Target, a HicB family protein from the Patescibacteria group: MRKYKNTLQKGSVRYVVFKENDVWYAAGLEFNIVESGDTPQEAILLLFESLSGYVESAKKIKSRPNILNQTTNDEYETMWQNSQKDKEQTKNIFSSGILNMNQILQGLPVPA

Starting design, a 66-residue minibinder: RKFRVVRLEKNGLSVDFVIFLRDGELKYVPIIIPSNLSKEEREKAFEEALKELYPKLPEIFRELSQ

The two are predicted to dock like this:
Amino acid sequence: MRKYKNTLQKGSVRYVVFKENDVWYAAGLEFNIVESGDTPQEAILLLFESLSGYVESAKKIKSRPNILNQTTNDEYETMWQNSQKDKEQTKNIFSSGILNMNQILQGLPVPA
Amino acid sequence: RKFRVVRLEKNGLSVDFVIFLRDGELKYVPIIIPSNLSKEEREKAFEEALKELYPKLPEIFRELSQ
């Protein structure tokens, strides 16, 4: 990376949701966090929980940005790149996307 | 673990919104189903899906708070 994308206050985490050996996985690339579940919804929820906890812990200790901008796993990076171009080669990738720091930390507001 | 899933389809995009409570607040994470849409088309369609989700949130909040 030419400079840090993610800081304690802003940025985003790319994710992929995929099925392997009858288990659903969700991986957050910049934090190298992987969760699993019986459904893709469960896997991504667990990933979100882990991402949120990771950021909260980093904020508590005022970590340097490098832990938020880790070198990505080559397999997950390949999955991400394939998901962005042509769906013909992504049969094992159910979904991919980006969670920004505000989504991870603040949640969706609901009227009281 | 309690959560609700709302699937919405807009302009050729399907999205599962996984909605849950954390610290008394609604939060969500989206699952965007693969499509042939361009990046710009996906982003626009997602914003439309999010607009449709918003009015459903009060009932979901009540259900998850039980």
């Amino acid at each position: 990376m030419r400079k840090y994308k993610n800081t304690l206050q802003k940025g985003s985490v790319r994710y992929v949701v995929f099925k392997e050996n009858d288990v659903w996985y969700a991986a957050g690339l910049e934090f190298n966090i992987v969760e699993s579940g019986d459904t893709p919804q469960e896997a991504i929820l667990l990933l979100f929980e882990s991402l949120s906890g990771y950021v909260e812990s980093a904020k508590k200790i005022k970590s340097r940005p490098n832990i938020l901008n880790q070198t990505t796993n080559d397999e997950y990076e390949t999955m991400w790149q394939n998901s962005q171009k042509d769906k013909e080669q992504t049969k094992n990738i159910f979904s991919s996307g980006i969670l920004n720091m505000n989504q991870i930390l603040q949640g969706l507001p609901v009227p009281a | 673990r309690k959560f609700r899933v709302v699937r919405l389809e807009k302009n050729g995009l399907s999205v599962d919104f996984v909605i849950f409570l954390r610290d008394g607040e609604l939060k969500y994470v989206p699952i965007i189903i693969p499509s042939n849409l361009s990046k710009e088309e996906r982003e626009k369609a997602f914003e439309e899906a999010l607009k449709e989700l918003y009015p459903k949130l009060p009932e979901i909040f009540r259900e998850l708070s039980q």

The site on the target combines a helical face, including Q41, I44, L45, F48 and S52, with strand residues Y15, F94 and S95 and a loop near the C terminus, around L108 and V110. The binder meets it mainly through its second and third strands, helped by its N-terminal loop and a helix. Every structure and outcome here is a computational prediction, and none comes from an experiment.

Each mutant is built on the current lead and compared with it. Mutations always refer to the binder, and target residues are marked as such.

## Mutant 1: position 27

Q: What does K27A do to the starting design?

A: It is inferior by the score. K27, on the third strand, rests against target F48 and G107, whereas alanine reaches only F48. Elsewhere, binder R22 and Y54 pick up contacts with the target's C-terminal region, while L57 leaves target V110. A side chain this short probably cannot span the gap between the target's helix and loop. The starting design remains the lead.

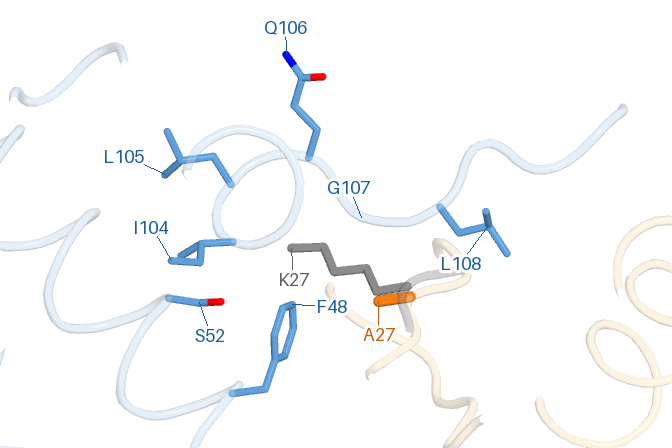
K27A near target F48 and G107, with the old side chain in gray, the new one in orange and target residues in blue. These views use one predicted model apiece and draw its polar contacts as dashes; the discussion ignores those that don't recur across predictions.

## Mutant 2: positions 31 and 34

Q: How does I31L+P34K fare?

A: The modelled interaction gets stronger, and this becomes the current lead. On the third strand, leucine keeps the isoleucine's contacts with target P40, Q41 and I44, and trades target F94 for V17 and S95. In the following loop, P34 lay against target F94, while lysine finds no lasting partner. Leucine branches farther from the backbone and may fit this largely hydrophobic pocket better, but the two mutations are not tested separately.

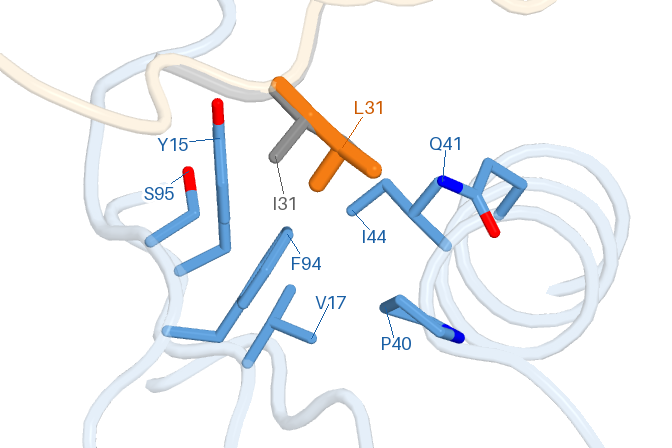
I31L among target V17, P40, Q41, I44, F94 and S95.

## Mutant 3: positions 22 and 26

Q: What happens with R22W+L26D?

A: The calculation disfavors the pair, so neither is kept. R22, on the second strand, hydrogen-bonds to target S52; tryptophan instead leans on target E49 and S52. L26, which met target V110 in the starting design, gives way to an aspartate with no stable contact. Losing the hydrogen bond could matter, as could placing a charge near a hydrophobic loop.

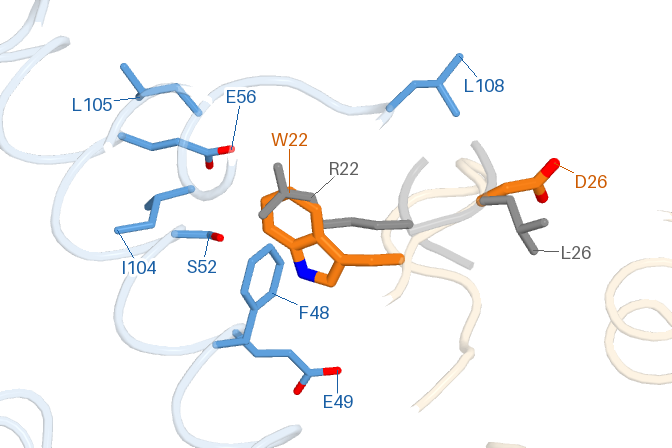
R22W and L26D, with target E49, S52, E56 and L108.

## Mutant 4: position 36

Q: Does N36K make a difference?

A: It is predicted to be tolerated, scoring about level with the current lead, which stays in place. N36 sits in a loop and only grazes target K87, and lysine makes no persistent contact. A position this peripheral seems to have little to gain or lose.

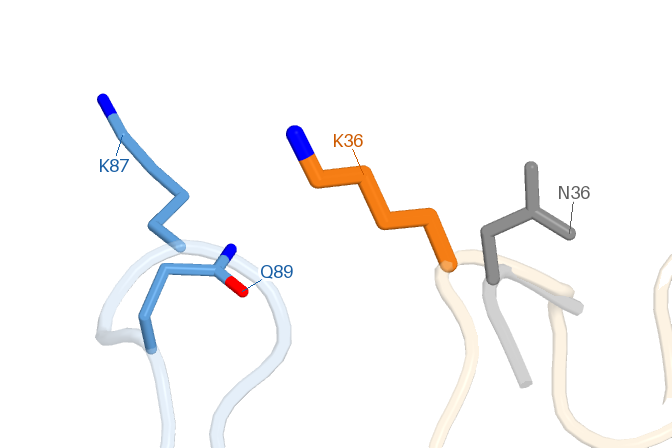
N36K near target K87 and Q89.

## Mutant 5: positions 16, 22, 29 and 32

Q: What is the effect of D16E+R22K+V29I+I32R?

A: The modelled interaction weakens, and all four are dropped. Glutamate preserves the hydrogen bond from position 16 to target Q41, but K22 merely brushes target S52, where arginine made a hydrogen bond. I29 keeps the valine's contacts with target I44 and F48 and loses L99. R32 lies against target F94 and S95, hydrogen-bonding to the F94 backbone in place of the old backbone link to S95.

Binder L31 also loses its packing against target P40 and S95, though it gains a backbone hydrogen bond to the latter. Even conservative swaps can rearrange their neighbors, and no single one can be blamed here.

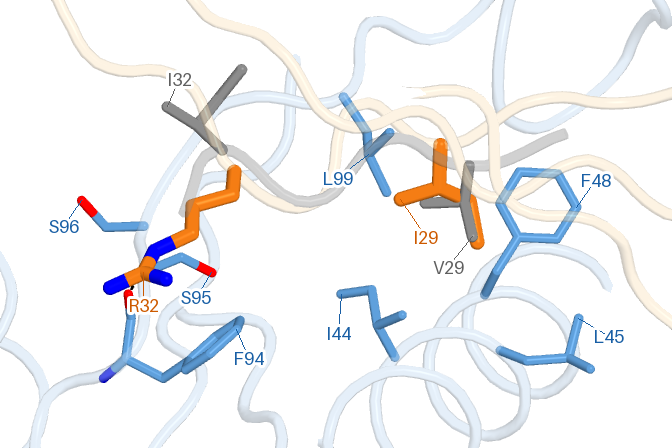
V29I and I32R, with target I44, F48, F94, S95 and L99.

## Mutant 6: positions 25, 31, 32 and 33

Q: Where does E25K+L31I+I32R+I33P leave the design?

A: It is predicted to be severely damaging, and the lead is unchanged. The model cannot place this binder reliably, so there are no new contacts to interpret. In the lead, E25 has no regular partner, L31 fills its pocket, I32 bonds through its backbone to target S95, and I33 touches target F94.

Isoleucine at 31 was compatible with the starting pose, so that reversal alone is an unlikely cause. Proline restricts the backbone and lacks an amide hydrogen, which might disturb the end of the strand, but this is only a guess.

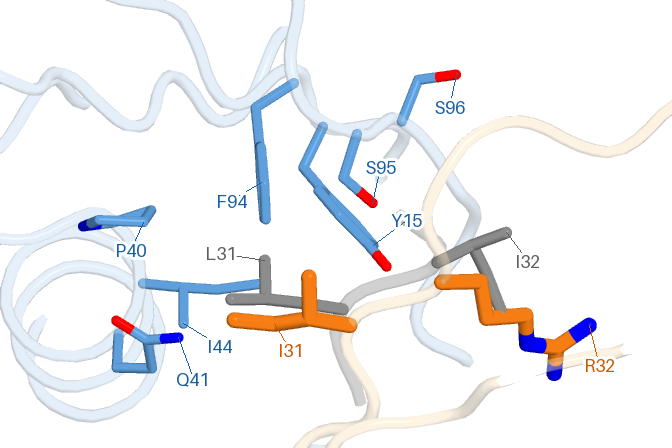
L31I and I32R, with target P40, I44, F94 and S95.

## Mutant 7: position 32

Q: What comes of I32H on its own?

A: The mutant is inferior by the score and is set aside. Histidine makes the same backbone hydrogen bond to target S95 as isoleucine, so the contacts do not explain the result. One possibility is that isoleucine, a good strand former, holds this stretch in shape better.

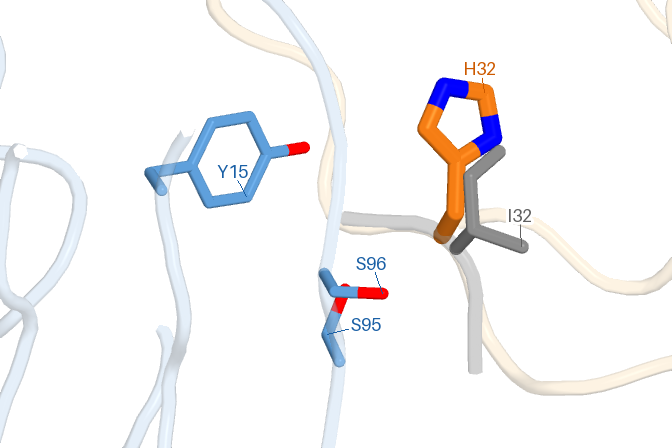
I32H beside target Y15, S95 and S96.

## Mutant 8: position 27

Q: How does the calculation treat K27W?

A: It favors the mutation, and tryptophan joins the current lead. Lysine lay along target Q106 and G107 and hydrogen-bonded to the Q106 backbone. Tryptophan gives up that bond but touches both residues, along with target F48 and L105. Its broad ring probably bridges helix and loop, covering hydrophobic surface that alanine was too small to reach.

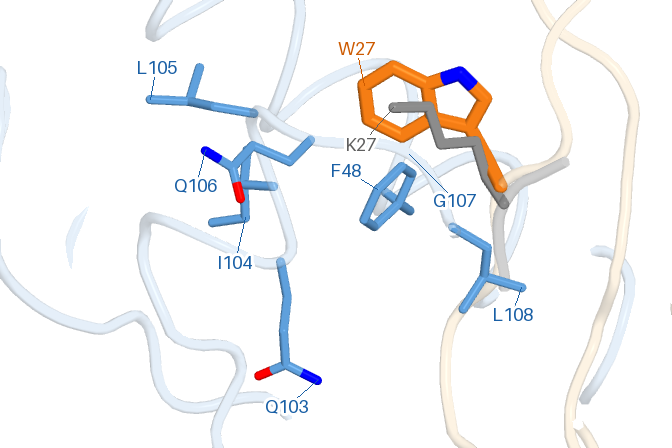
K27W among target F48, L105, Q106 and G107.

## Mutant 9: positions 22 and 27

Q: What follows from R22K+W27V?

A: Predicted binding gets weaker, so R22 and W27 stay. In the lead, R22 has both a hydrogen bond to target S52 and a salt bridge to target E56. Lysine retains the salt bridge and touches target Q106, but loses S52. Valine keeps only target G107 from the tryptophan's patch, and binder L26 and Y28 lose hydrogen bonds to target L108 and Q103, respectively. Either mutation, or both, could be responsible.

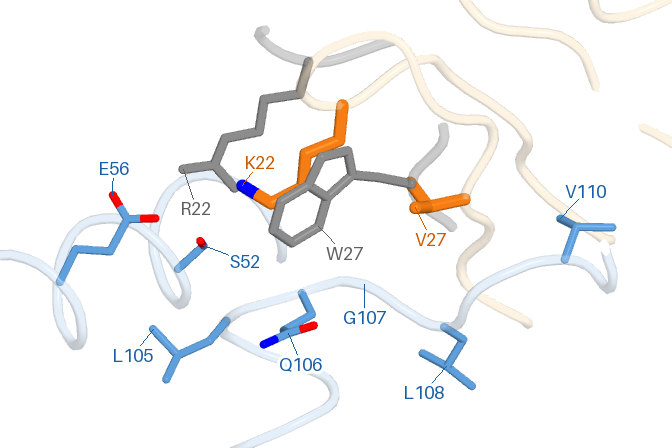
W27V and R22K, with target S52, E56, Q106 and G107.

## Mutant 10: position 22

Q: What does R22Y do by itself?

A: The calculation strongly disfavors it, and it is not kept. Arginine's links to target S52 and E56 both disappear, and tyrosine establishes nothing in their place. This single mutation shows that position 22 matters in the model. Arginine's reach, positive charge and hydrogen-bond donors appear to suit this polar, acidic part of the helix.

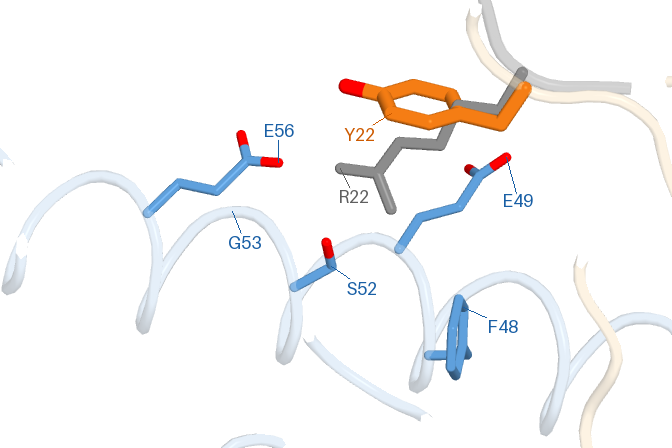
R22Y near target E49, S52 and E56.

## Mutant 11: positions 22 and 27

Q: How does R22H+W27Y compare with the current lead?

A: It is far inferior by the score and is discarded. Histidine, like tyrosine before it at position 22, fails to engage the target. Y27 preserves the tryptophan's contacts with target F48, Q106 and G107, missing only L105. Farther along, binder I32 loses a backbone hydrogen bond to target Y15, and I33 leaves target F94. The R22Y result makes the missing arginine a plausible cause, although Y27 may contribute.

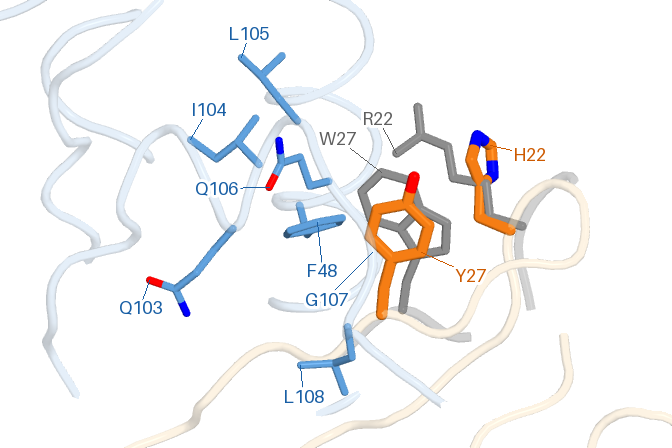
W27Y and R22H, with target F48, L105, Q106 and G107.

## Mutant 12: positions 1, 20, 26 and 54

Q: What is the outcome of R1A+F20R+L26Y+Y54F?

A: The modelled interaction becomes much weaker, and the lead stands. A1 abandons the arginine's contact with target L45 and its salt bridge to target E49. R20 forms its own bridge to E49 and still touches L45, but gives up the phenylalanine's contact with target F48.

Y26 loses the backbone pairing with target L108, and F54, on the binder's helix, slips off target P111 to skim P109. A replacement salt bridge apparently cannot offset disruption across both the target's helix and its loop.

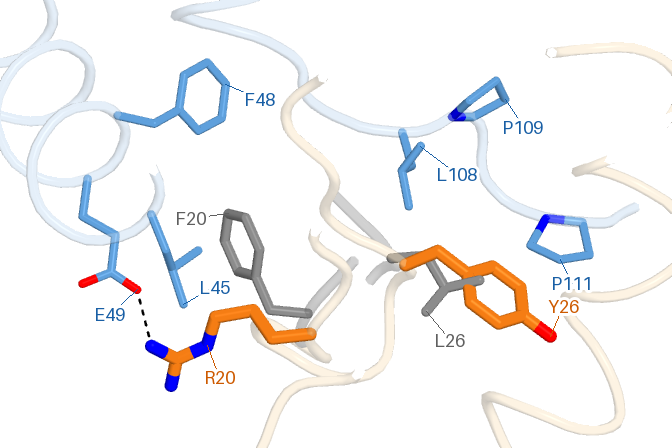
F20R and L26Y, with target L45, F48, E49 and L108.

## Mutant 13: positions 20, 26, 28 and 32

Q: What about F20A+L26V+Y28L+I32K?

A: This set is predicted to be highly damaging, and none of it carries forward. A20 touches target L45 but no longer F48. V26 loses the backbone pairing with target L108, which L28 takes over while dropping the tyrosine's hydrogen bond to target Q103. K32 loses the backbone hydrogen bonds to target Y15 and S95, and binder D16 lets go of target Q41. The losses are too widespread to assign to one mutation.

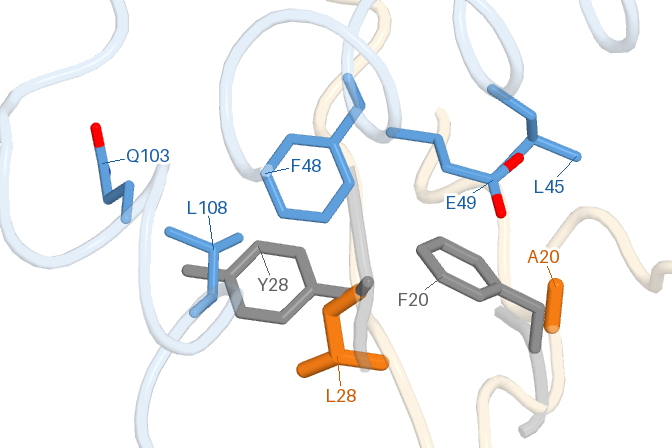
Y28L and F20A, with target L45, F48, Q103 and L108.

## Mutant 14: positions 19, 27, 29 and 36

Q: What does I19L+W27K+V29L+N36K bring?

A: The combination is predicted to be advantageous and becomes the current lead. L29 holds on to target I44 and F48 and exchanges L99 for L45. K27 gives up target F48 and L105, regains its hydrogen bond to the Q106 backbone and also reaches L108. L19 just grazes target V110, where isoleucine had no regular partner, and position 36 remains out of contact.

The pose shifts, bringing binder R1 against target L46 and E49 and binder F3 against target E42, while L26 and Y28 lose their hydrogen bonds to target L108 and Q103. Closer packing on the helix may explain the gain, though no mutation is isolated here. Tryptophan beat lysine earlier, so the preference at 27 may depend on its surroundings.

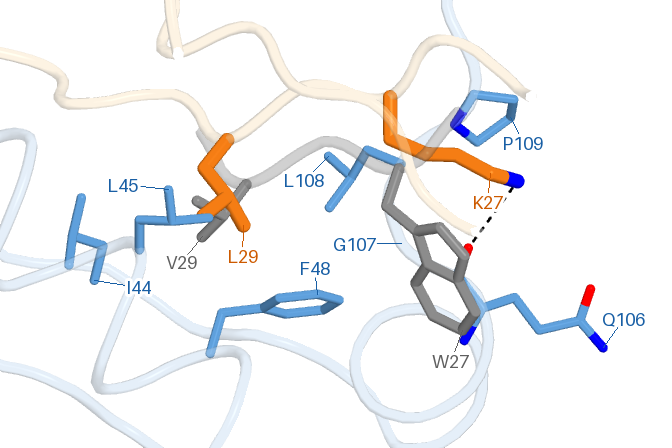
W27K and V29L, with target I44, L45, F48, Q106 and L108.

## Mutant 15: positions 16 and 20

Q: How does the design respond to D16V+F20V?

A: The pair is heavily disfavored by the calculation, so the lead is retained. No trustworthy bound arrangement emerges. In the lead, D16 hydrogen-bonds to target Q41 and F20 covers target L45 and F48. Valine's side chain cannot make that bond and is much smaller than phenylalanine, so the second strand may lose its grip at either position.

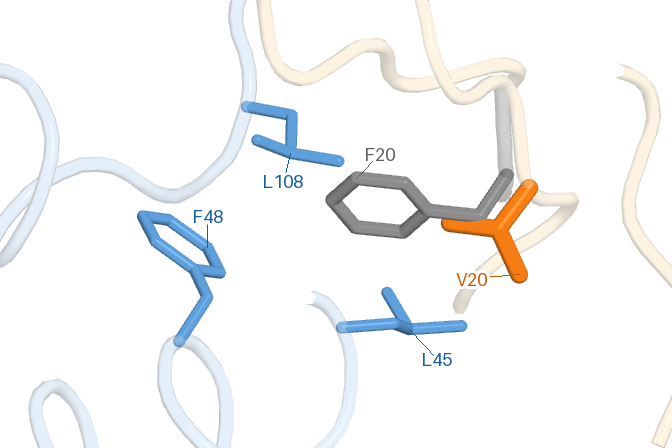
F20V beside target L45, F48 and L108.

## Mutant 16: position 57

Q: What changes with L57W?

A: The score is essentially unmoved, and leucine stays. From the binder's helix, either side chain rests on target V110. With tryptophan, binder Y28 loses target V110 and Y54 loses target A112, so the extra bulk seems to be accommodated without any net benefit.

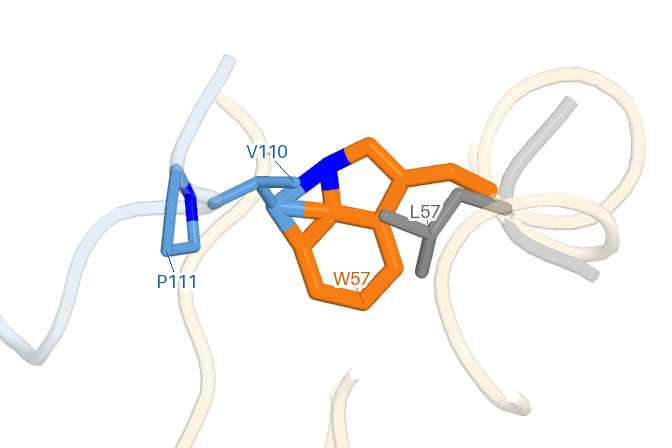
L57W next to target V110 and P111.

## The final design

The best design overall is mutant 14, which differs from the start by I19L+V29L+I31L+P34K+N36K, with position 27 back at lysine. It is far superior to the starting design by the score, and its interface is predicted with confidence.

Final sequence: RKFRVVRLEKNGLSVDFVLFLRDGELKYLPLIIKSKLSKEEREKAFEEALKELYPKLPEIFRELSQ

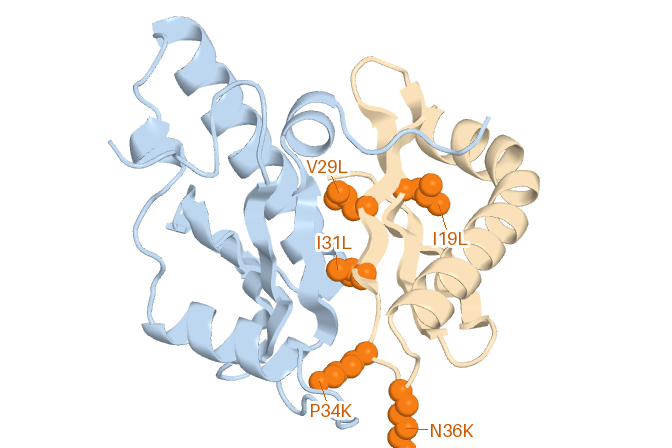
The final complex, with the target in pale blue, the binder in pale orange and side chains that differ from the start as orange spheres.

## What this target wants

On the target's helix, the predictions favor hydrophobic cover for I44, L45 and F48, supplied by binder F3, F20, L29 and L31. Both leucines arrived alongside other mutations, so their individual value is uncertain. Polar partners surround this patch: binder R1 for target E49, D16 for target Q41 and R22 for target S52. Arginine at 22 has the clearest support, since every mutant replacing it scores lower.

Along the target's C-terminal loop, the predictions favor a long or large side chain at binder position 27, lysine or tryptophan depending on context. In the final model, binder Y28 pairs with the backbone of target L108, while L26, L50, Y54 and L57 cover target V110 through A112. Binder P30 and I32 make backbone hydrogen bonds to target Y15 and S95, respectively, and I33 rests on target F94.

The calculations argue against aromatic rings at binder position 22, small side chains at 27, and replacing F20 or I32, although F20 is only ever changed in combination. Lysine at 36 and tryptophan at 57 are predicted to be tolerated but offer no clear gain on their own.